User: My target is a ROK family protein from Nocardia, possibly a single domain of it, and my binder is an antibody Fv.

Target: MTVLALEIGAAGFAASRVAAGIGTRDIRRIPVPADGVWDACRDLLLDVAGDDEITAVGIACPSPIDRSGGVVAPAGITQWHGGFGIVAAVRRLFPVAIVRMASDGLCLTLAE

Starting Fv: VH: EVQLQQSGTVLARPGTSVKMSCKASGYDLKYYYIHWVKQRPGQGLEWIGSIFTVRSIINYKQKFKGKAKLTAVTSASTAYMEVNSLTNEDSAVYYCTRENFELGFDYWGQGTLVTVSA VL: DIQMTQTTSSLSASLGDRVTIGCRASQDIYKFLNWYQQKPDGAVRLLIYYANRLASGVPSRFSGSGSGTHFSLTISNLEQEDIGTYFCHQDLGLPLTFGSGTKLEIK

Co-folded model of the target and the binder:
């Protein structure tokens, strides 16, 4: 039973397992690649998840286009300009997980 | 270059089974969904199901549960579909296709024709 | 299940024409709508994803529009190679579903 956090920002992607009292010390980070942006984000999430059963994923992105549809267009990610369905994509990776957009970067960045 | 190469035409008798293959090249099969799609002669496209090996996820359209079986061998970069208890209604072209998540079904196999006749 | 409706089963048009193919969803699918072309030999390719995004290698004379329940594919300056059958496809939810297809013929 594992909870993941994903933070999307101008510096790229950051992901971690979320544990009470440990914070975000074990954060994996990648820059935004020139192409294959979702491929890189997917690989990051799969790498952090390992073989664990994922029960929830929290997604923080400072500039979401449509929170109800889980669509984002963050500054600095040109492949996603006009929108990318990040919630739907993450649900495809972890179909039994509860996947939610956070209104701020509560997970990884704030815990440091 | 990404390619999906499907196995050849099958002529089958009613009541038998067929197992067809979809060999992926140019990418790592285990990090993408493979979907299977049925098209009867002169008909549209019908989704059968999907497989995602890295997370051990398999989905079926309800009517194909127990009728179709999806498997994959990641070391051989090959996905498989077995259709059992064949009838004339199973005569169709069967496609495999790769889902790139929210980027659609971006690569398709050439199709496998299955003909079921007495 | 989400039903996808293409009411026009076939179209006939002339080279150079502008052609529009419609697709309607039985419920709000936002922009989770894709378009595929099936050539007469059976080969299928992705044209448009996320309602209006052009797939890699697809000519810019293809465009998509719409959101919610009403979608369209437009082919400007029709060419001989555009003959085939065009399918819409929703990927919001399982089971994934296709429209019945619109066959395009050149006069």
């Amino acid at each position: 039973m594992t909870v993941l956090a994903l933070e999307i920002g101008a510096a790229g992607f950051a992901a971690s397992r979320v544990a009470a009292g440990i914070g975000t010390r074990d954060i994996r980070r990648i820059p935004v690649p020139a192409d294959g942006v979702w491929d890189a984000c997917r690989d990051l999430l799969l790498d952090v998840a390992g073989d664990d059963e994922i029960t929830a994923v929290g997604i923080a992105c400072p500039s979401p286009i449509d929170r109800s549809g889980g669509v984002v267009a963050p500054a600095g990610i040109t492949q996603w300009h006009g929108g990318f369905g990040i919630v739907a994509a993450v649900r495809r990776l972890f179909p039994v997980a509860i996947v939610r957009m956070a209104s701020d970067g509560l997970c990884l960045t704030l815990a440091e | 270059e990404v390619q999906l190469q499907q196995s050849g035409t099958v002529l089958a008798r009613p009541g038998t089974s067929v197992k067809m293959s979809c060999k992926a090249s140019g990418y790592d099969l285990k990090y993408y969904y493979i979907h299977w799609v049925k098209q009867r002669p002169g008909q549209g496209l019908e989704w059968i199901g999907s497989i995602f090996t890295v997370r051990s996820i398999i989905n079926y359209k309800q009517k194909f549960k127990g009728k179709a079986k999806l498997t994959a061998v990641t070391s051989a970069s090959t996905a498989y579909m077995e259709v059992n208890s064949l009838t004339n209604e199973d005569s169709a072209v069967y496609y495999c296709t790769r889902e790139n998540f929210e980027l659609g079904f971006d690569y398709w196999g050439q199709g496998t024709l299955v003909t079921v006749s007495a | 299940d989400i039903q996808m409706t293409q009411t026009t089963s076939s179209l006939s048009a002339s080279l150079g024409d502008r052609v529009t193919i419609g697709c309607r969803a039985s419920q709000d699918i936002y922009k989770f709508l894709n378009w595929y072309q099936q050539k007469p030999d059976g080969a299928v390719r992705l044209l448009i994803y996320y309602a209006n995004r052009l797939a890699s290698g697809v000519p810019s004379r293809f465009s998509g529009s719409g959101s919610g329940t009403h979608f369209s594919l437009t082919i400007s300056n029709l060419e001989q190679e555009d003959i085939g059958t065009y399918f819409c496809h929703q990927d919001l939810g399982l089971p994934l579903t296709f429209g019945s297809g619109t066959k395009l013929e050149i006069k």

What is the site like?

Expert: It spans two helical stretches, around target W38 to L46 and A88 to L93, plus neighbouring loops, mixing hydrophobic patches with charged residues. All structures and binding effects here are computed, not measured. Numbering is sequential along each chain; binder residues carry VH or VL, and the rest are the target's. The parent is the best design so far.

User: VH Y33, in CDR-H1, lies against R92 and hydrogen-bonds to its backbone. What's the likely effect of VH Y33W?

Expert: Likely a large loss in binding, with no reliable pose predicted. Tryptophan is bulkier and lacks the hydroxyl, so it probably cannot reproduce that bond.

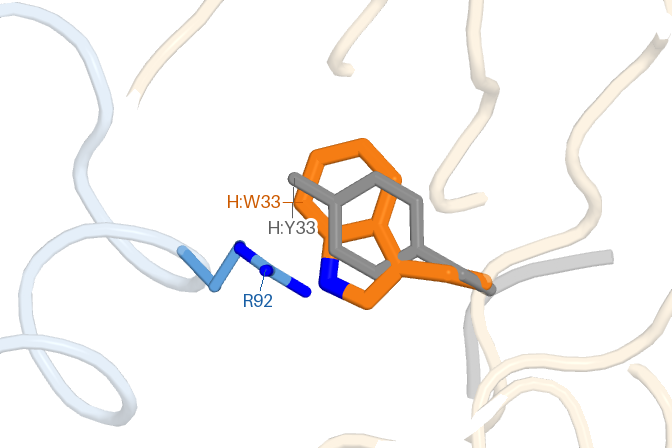
VH Y33W beside R92, with the old side chain gray, the new one orange and the target blue. These views use one predicted model apiece and draw its polar contacts as dashes; some don't hold up in repeat predictions, and the text doesn't count them.

User: VL F32 rests on A88, VL Y50 on V71, and VL L94 grazes R92. Does combining VL F32Y, Y50F and L94I with VH Y33I raise, lower or preserve binding?

Expert: It lowers predicted binding and leaves the contacts uncertain. Losing the VH Y33 hydrogen bond may contribute, but no mutation is isolated.

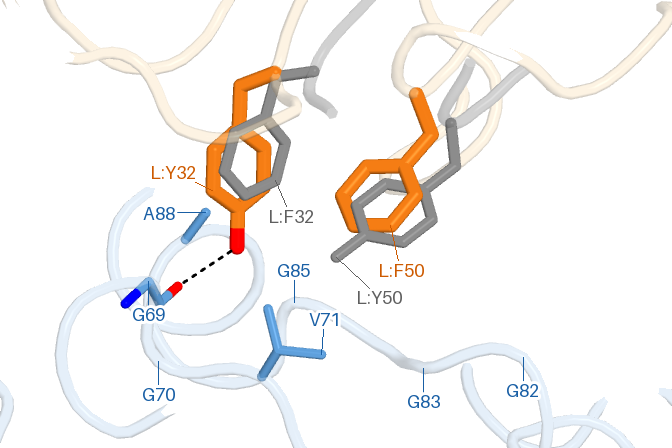
VL F32Y and Y50F near V71, G82, G83 and A88.

User: VH E102, in CDR-H3, lies along F84, G85, A88 and A89. Characterise the effect of VH E102D.

Expert: Strongly unfavourable: modelled binding suffers, and the Fv has no clear placement. Aspartate keeps the charge but is one methylene shorter, suggesting that reach matters.

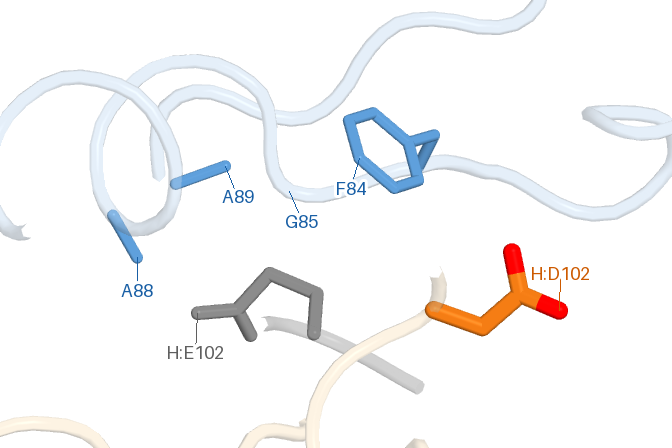
VH E102D with F84, G85, A88 and A89.

User: VH Y31 contacts L46, and VL R53 hydrogen-bonds to the G82 and G83 backbone; VH T53 and VL L96 make no lasting contact. What's the likely effect of VH Y31L and T53L with VL R53S and L96F?

Expert: A predicted gain in binding, so this mutant becomes the parent. VH L31 brushes R42, D43 and L46, VL F96 grazes R92, and neither VH L53 nor VL S53 holds a target contact. The VL R53 bonds appear dispensable, but the light new contacts don't explain the gain or single out a mutation.

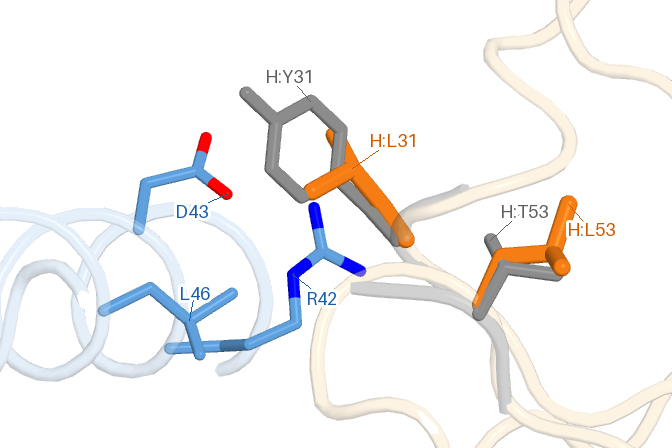
VH Y31L and T53L with R42, D43 and L46.

User: In CDR-H2, VH F52 meets L93 and VH I57 meets P95, while VH E99 in CDR-H3 forms a salt bridge with R92. Do VH F52L, I57L and E99S with VL F96N raise, lower or preserve binding?

Expert: They sharply lower predicted binding, and no dependable complex emerges. Removing a salt bridge while reshaping hydrophobic contacts is plausibly costly, though the shares are unknown.

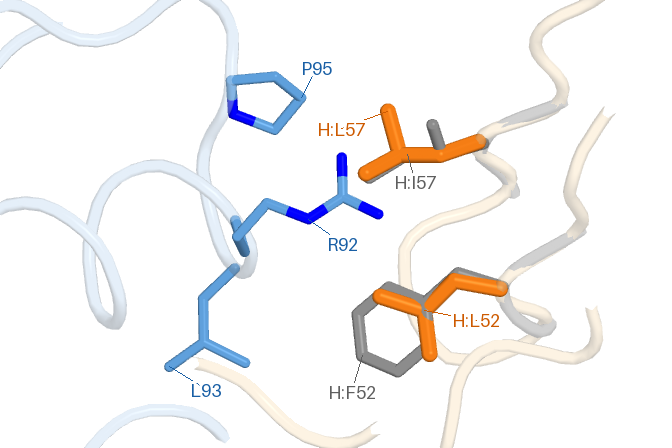
VH I57L and F52L laid onto the parent's pose, near R92, L93 and P95.

User: VH Y32 hydrogen-bonds to D39 and R42 and leans on the latter. Characterise VH Y32W.

Expert: Very unfavourable for expected binding, with the pose unresolved. An indole probably cannot match the geometry of tyrosine's hydroxyl at this polar spot.

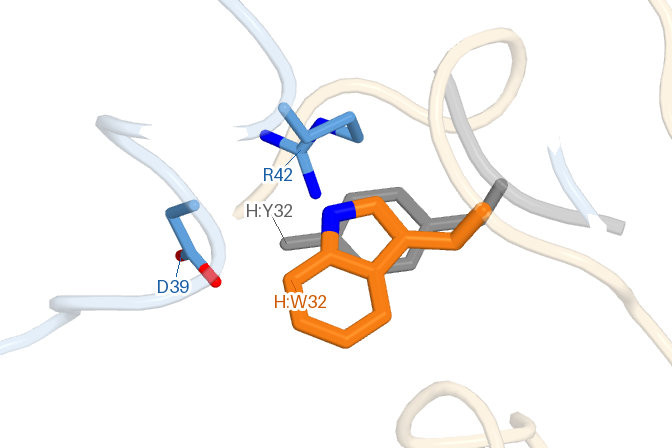
VH Y32W beside D39 and R42.

User: VH V54 touches L46, and VH F101 sits among W38, R42, R92 and L93. What's the likely effect of VH V54I and F101Y, together with VH I57M and the reversion VH L31Y?

Expert: A large predicted loss in binding. Without a trustworthy structure, the cause stays unclear, even though the mutations look fairly conservative.

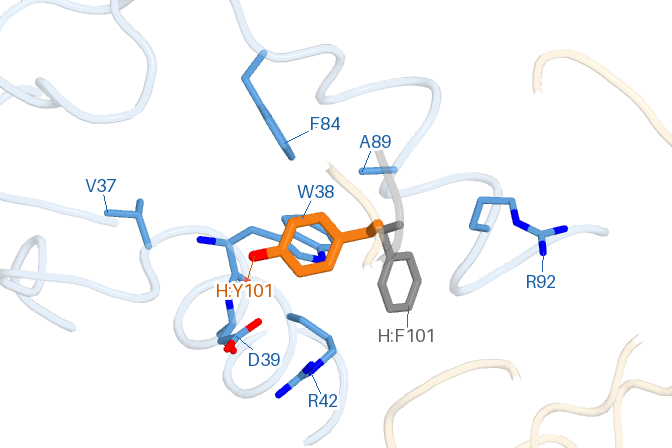
VH F101Y superimposed on the parent's pose, near W38, R42, A89 and R92.

User: VH S50 skims R92, VH N100 skims W38 and D39, and VH E102 now rests on A88 and A89. Do VH Y32N, S50K, N100H and E102V raise, lower or preserve binding?

Expert: They lower computed binding greatly, leaving no credible pose. Lysine near R92 may be repelled, and asparagine may fall short of VH Y32's partners, but neither idea is tested alone.

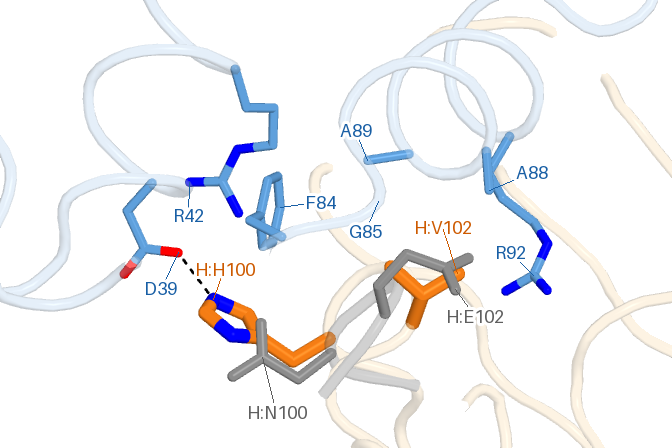
VH E102V and N100H with D39, R42, A88 and A89.

User: VH N59 only just reaches R92. Characterise VH N59Y combined with VH L31A, Y33S and F101W.

Expert: Highly unfavourable: predicted binding suffers and the interface is undefined. Serine presumably gives up VH Y33's hold on R92, and the larger rings may crowd that arginine; their effects can't be separated.

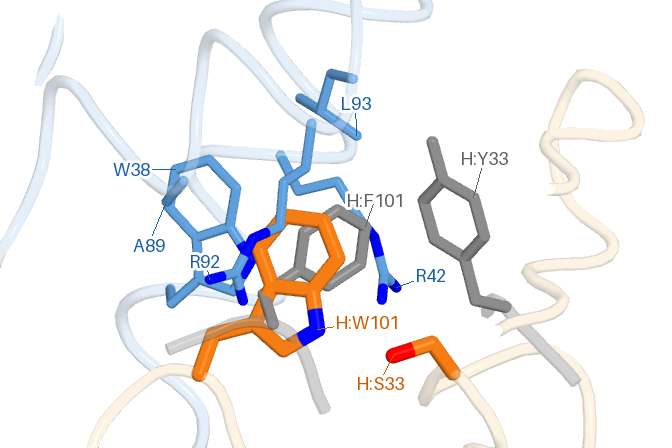
VH F101W and Y33S among W38, R42, R92 and L93.

User: What's the likely effect of VH S50Y alone, replacing the serine that skims R92?

Expert: Likely a steep loss in modelled binding, with no settled pose. Both lysine and tyrosine here occur in much poorer mutants, hinting at limited room.

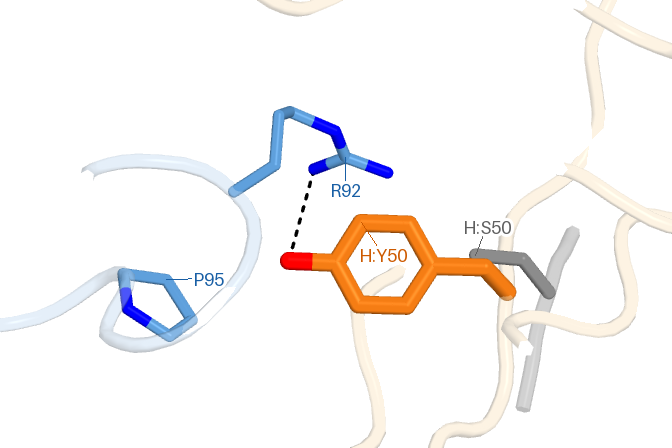
VH S50Y near R92 and P95.

User: Does VH I57M alone, at the P95 contact, raise, lower or preserve binding?

Expert: It lowers predicted binding severely, and the new contacts are unclear. Branched isoleucine may fit the proline ring better than flexible methionine. This mutation could suffice to explain the earlier combined mutant containing it.

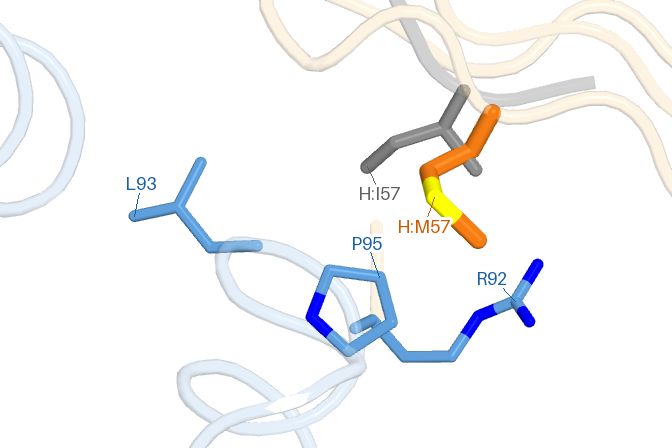
VH I57M with R92, L93 and P95.

User: Characterise VH F52S, which replaces the ring lying on L93.

Expert: Strongly unfavourable for computed binding, without a convincing complex. Small, polar serine probably leaves that leucine uncovered.

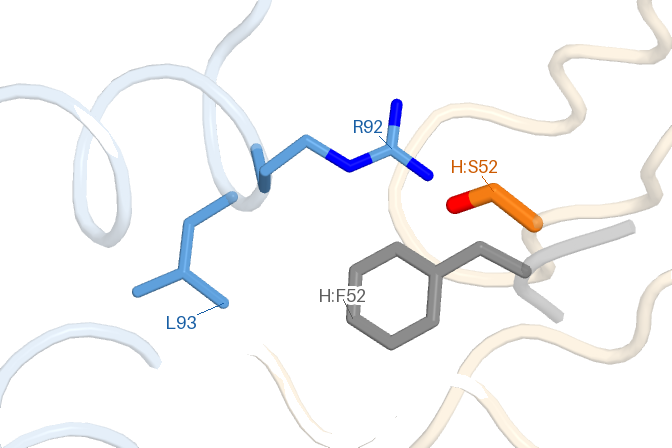
VH F52S placed on the parent's pose, beside R92 and L93.

User: What's the likely effect of VH F101E, where phenylalanine contacts W38, R42, R92 and L93?

Expert: A predicted gain in binding, making this the parent. VH E101 forms a salt bridge with R42, hydrogen-bonds to W38 and lies against W38, A89 and R92. An acid plausibly suits this arginine-flanked spot better than a ring, while its methylenes preserve some packing.

The surroundings adjust too. The VH L31 backbone gains a hydrogen bond to R42, VH N100 gains one to D39, and VH F52 reaches L46. VH Y32 loses its bond to R42, and VH E102 leaves A88 and A89.

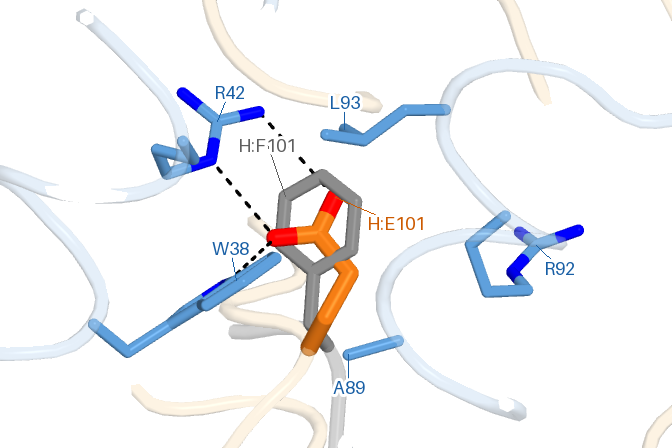
VH F101E among W38, R42, A89, R92 and L93.

User: VH E102 now lies against W38 and F84. In this setting, does VH E102D raise, lower or preserve binding?

Expert: It again lowers expected binding sharply, with no reliable placement. Glutamate's length seems to matter in both settings.

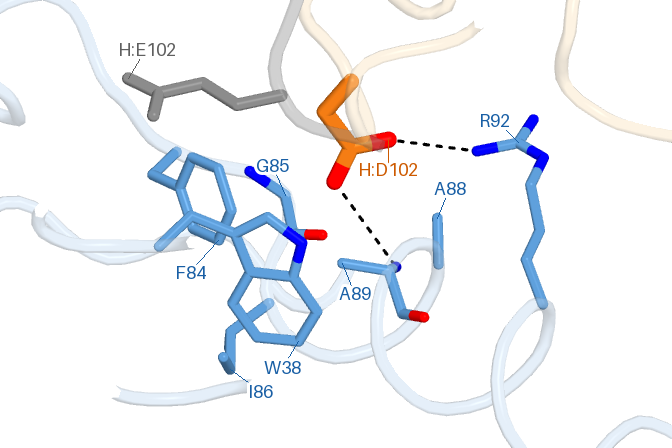
VH E102D near W38, F84, G85 and A88.

User: VL F32, in CDR-L1, rests on A88. Characterise VL F32H.

Expert: Favourable: predicted binding improves, and the mutation is kept. VL H32 only brushes A88. A smaller, more polar ring may suit this position, but the contacts don't establish why.

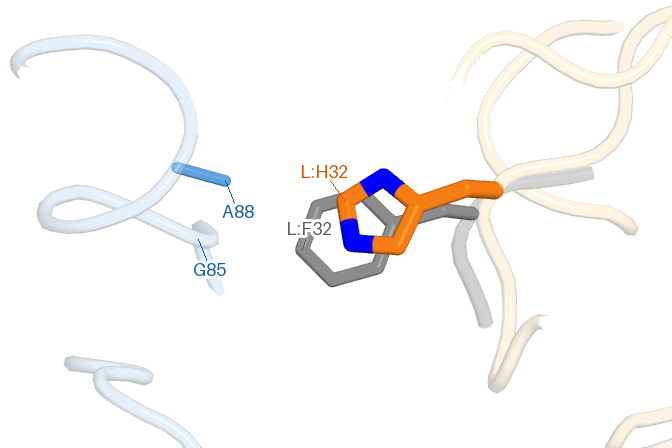
VL F32H beside G85 and A88.

User: Which design is best overall?

Expert: It carries VH Y31L, T53L and F101E with VL F32H, R53S and L96F. It is predicted to bind far better than the starting Fv, with a confidently modelled interface.

Its sequence: VH: EVQLQQSGTVLARPGTSVKMSCKASGYDLKLYYIHWVKQRPGQGLEWIGSIFLVRSIINYKQKFKGKAKLTAVTSASTAYMEVNSLTNEDSAVYYCTRENEELGFDYWGQGTLVTVSA VL: DIQMTQTTSSLSASLGDRVTIGCRASQDIYKHLNWYQQKPDGAVRLLIYYANSLASGVPSRFSGSGSGTHFSLTISNLEQEDIGTYFCHQDLGLPFTFGSGTKLEIK

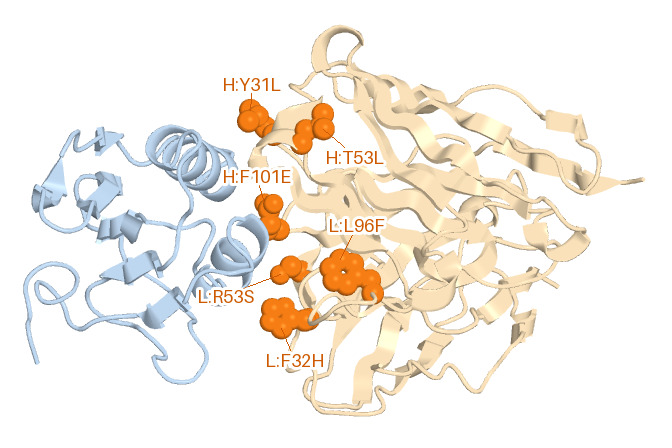
The final complex, with the target pale blue, the binder pale orange and side chains that differ from the start as orange spheres.

User: What does this target want from a binder?

Expert: The predictions favour acids facing its arginines: VH E99 for R92, and VH E101 for R42 and neighbouring W38. They also favour full-length glutamate at VH 102, and tyrosines at VH 32 and 33 to hydrogen-bond with D39 and the R92 backbone.

Hydrophobic VH F52, V54 and I57 cover L46, L93 and P95, while VH R55, never mutated here, bonds to the G50 and D52 backbone. At VL 32, histidine is preferred to phenylalanine.

The predictions argue against tryptophan at VH 32 or 33, bulk at VH 50 and serine at VH 52, and even against the seemingly mild VH I57M and E102D.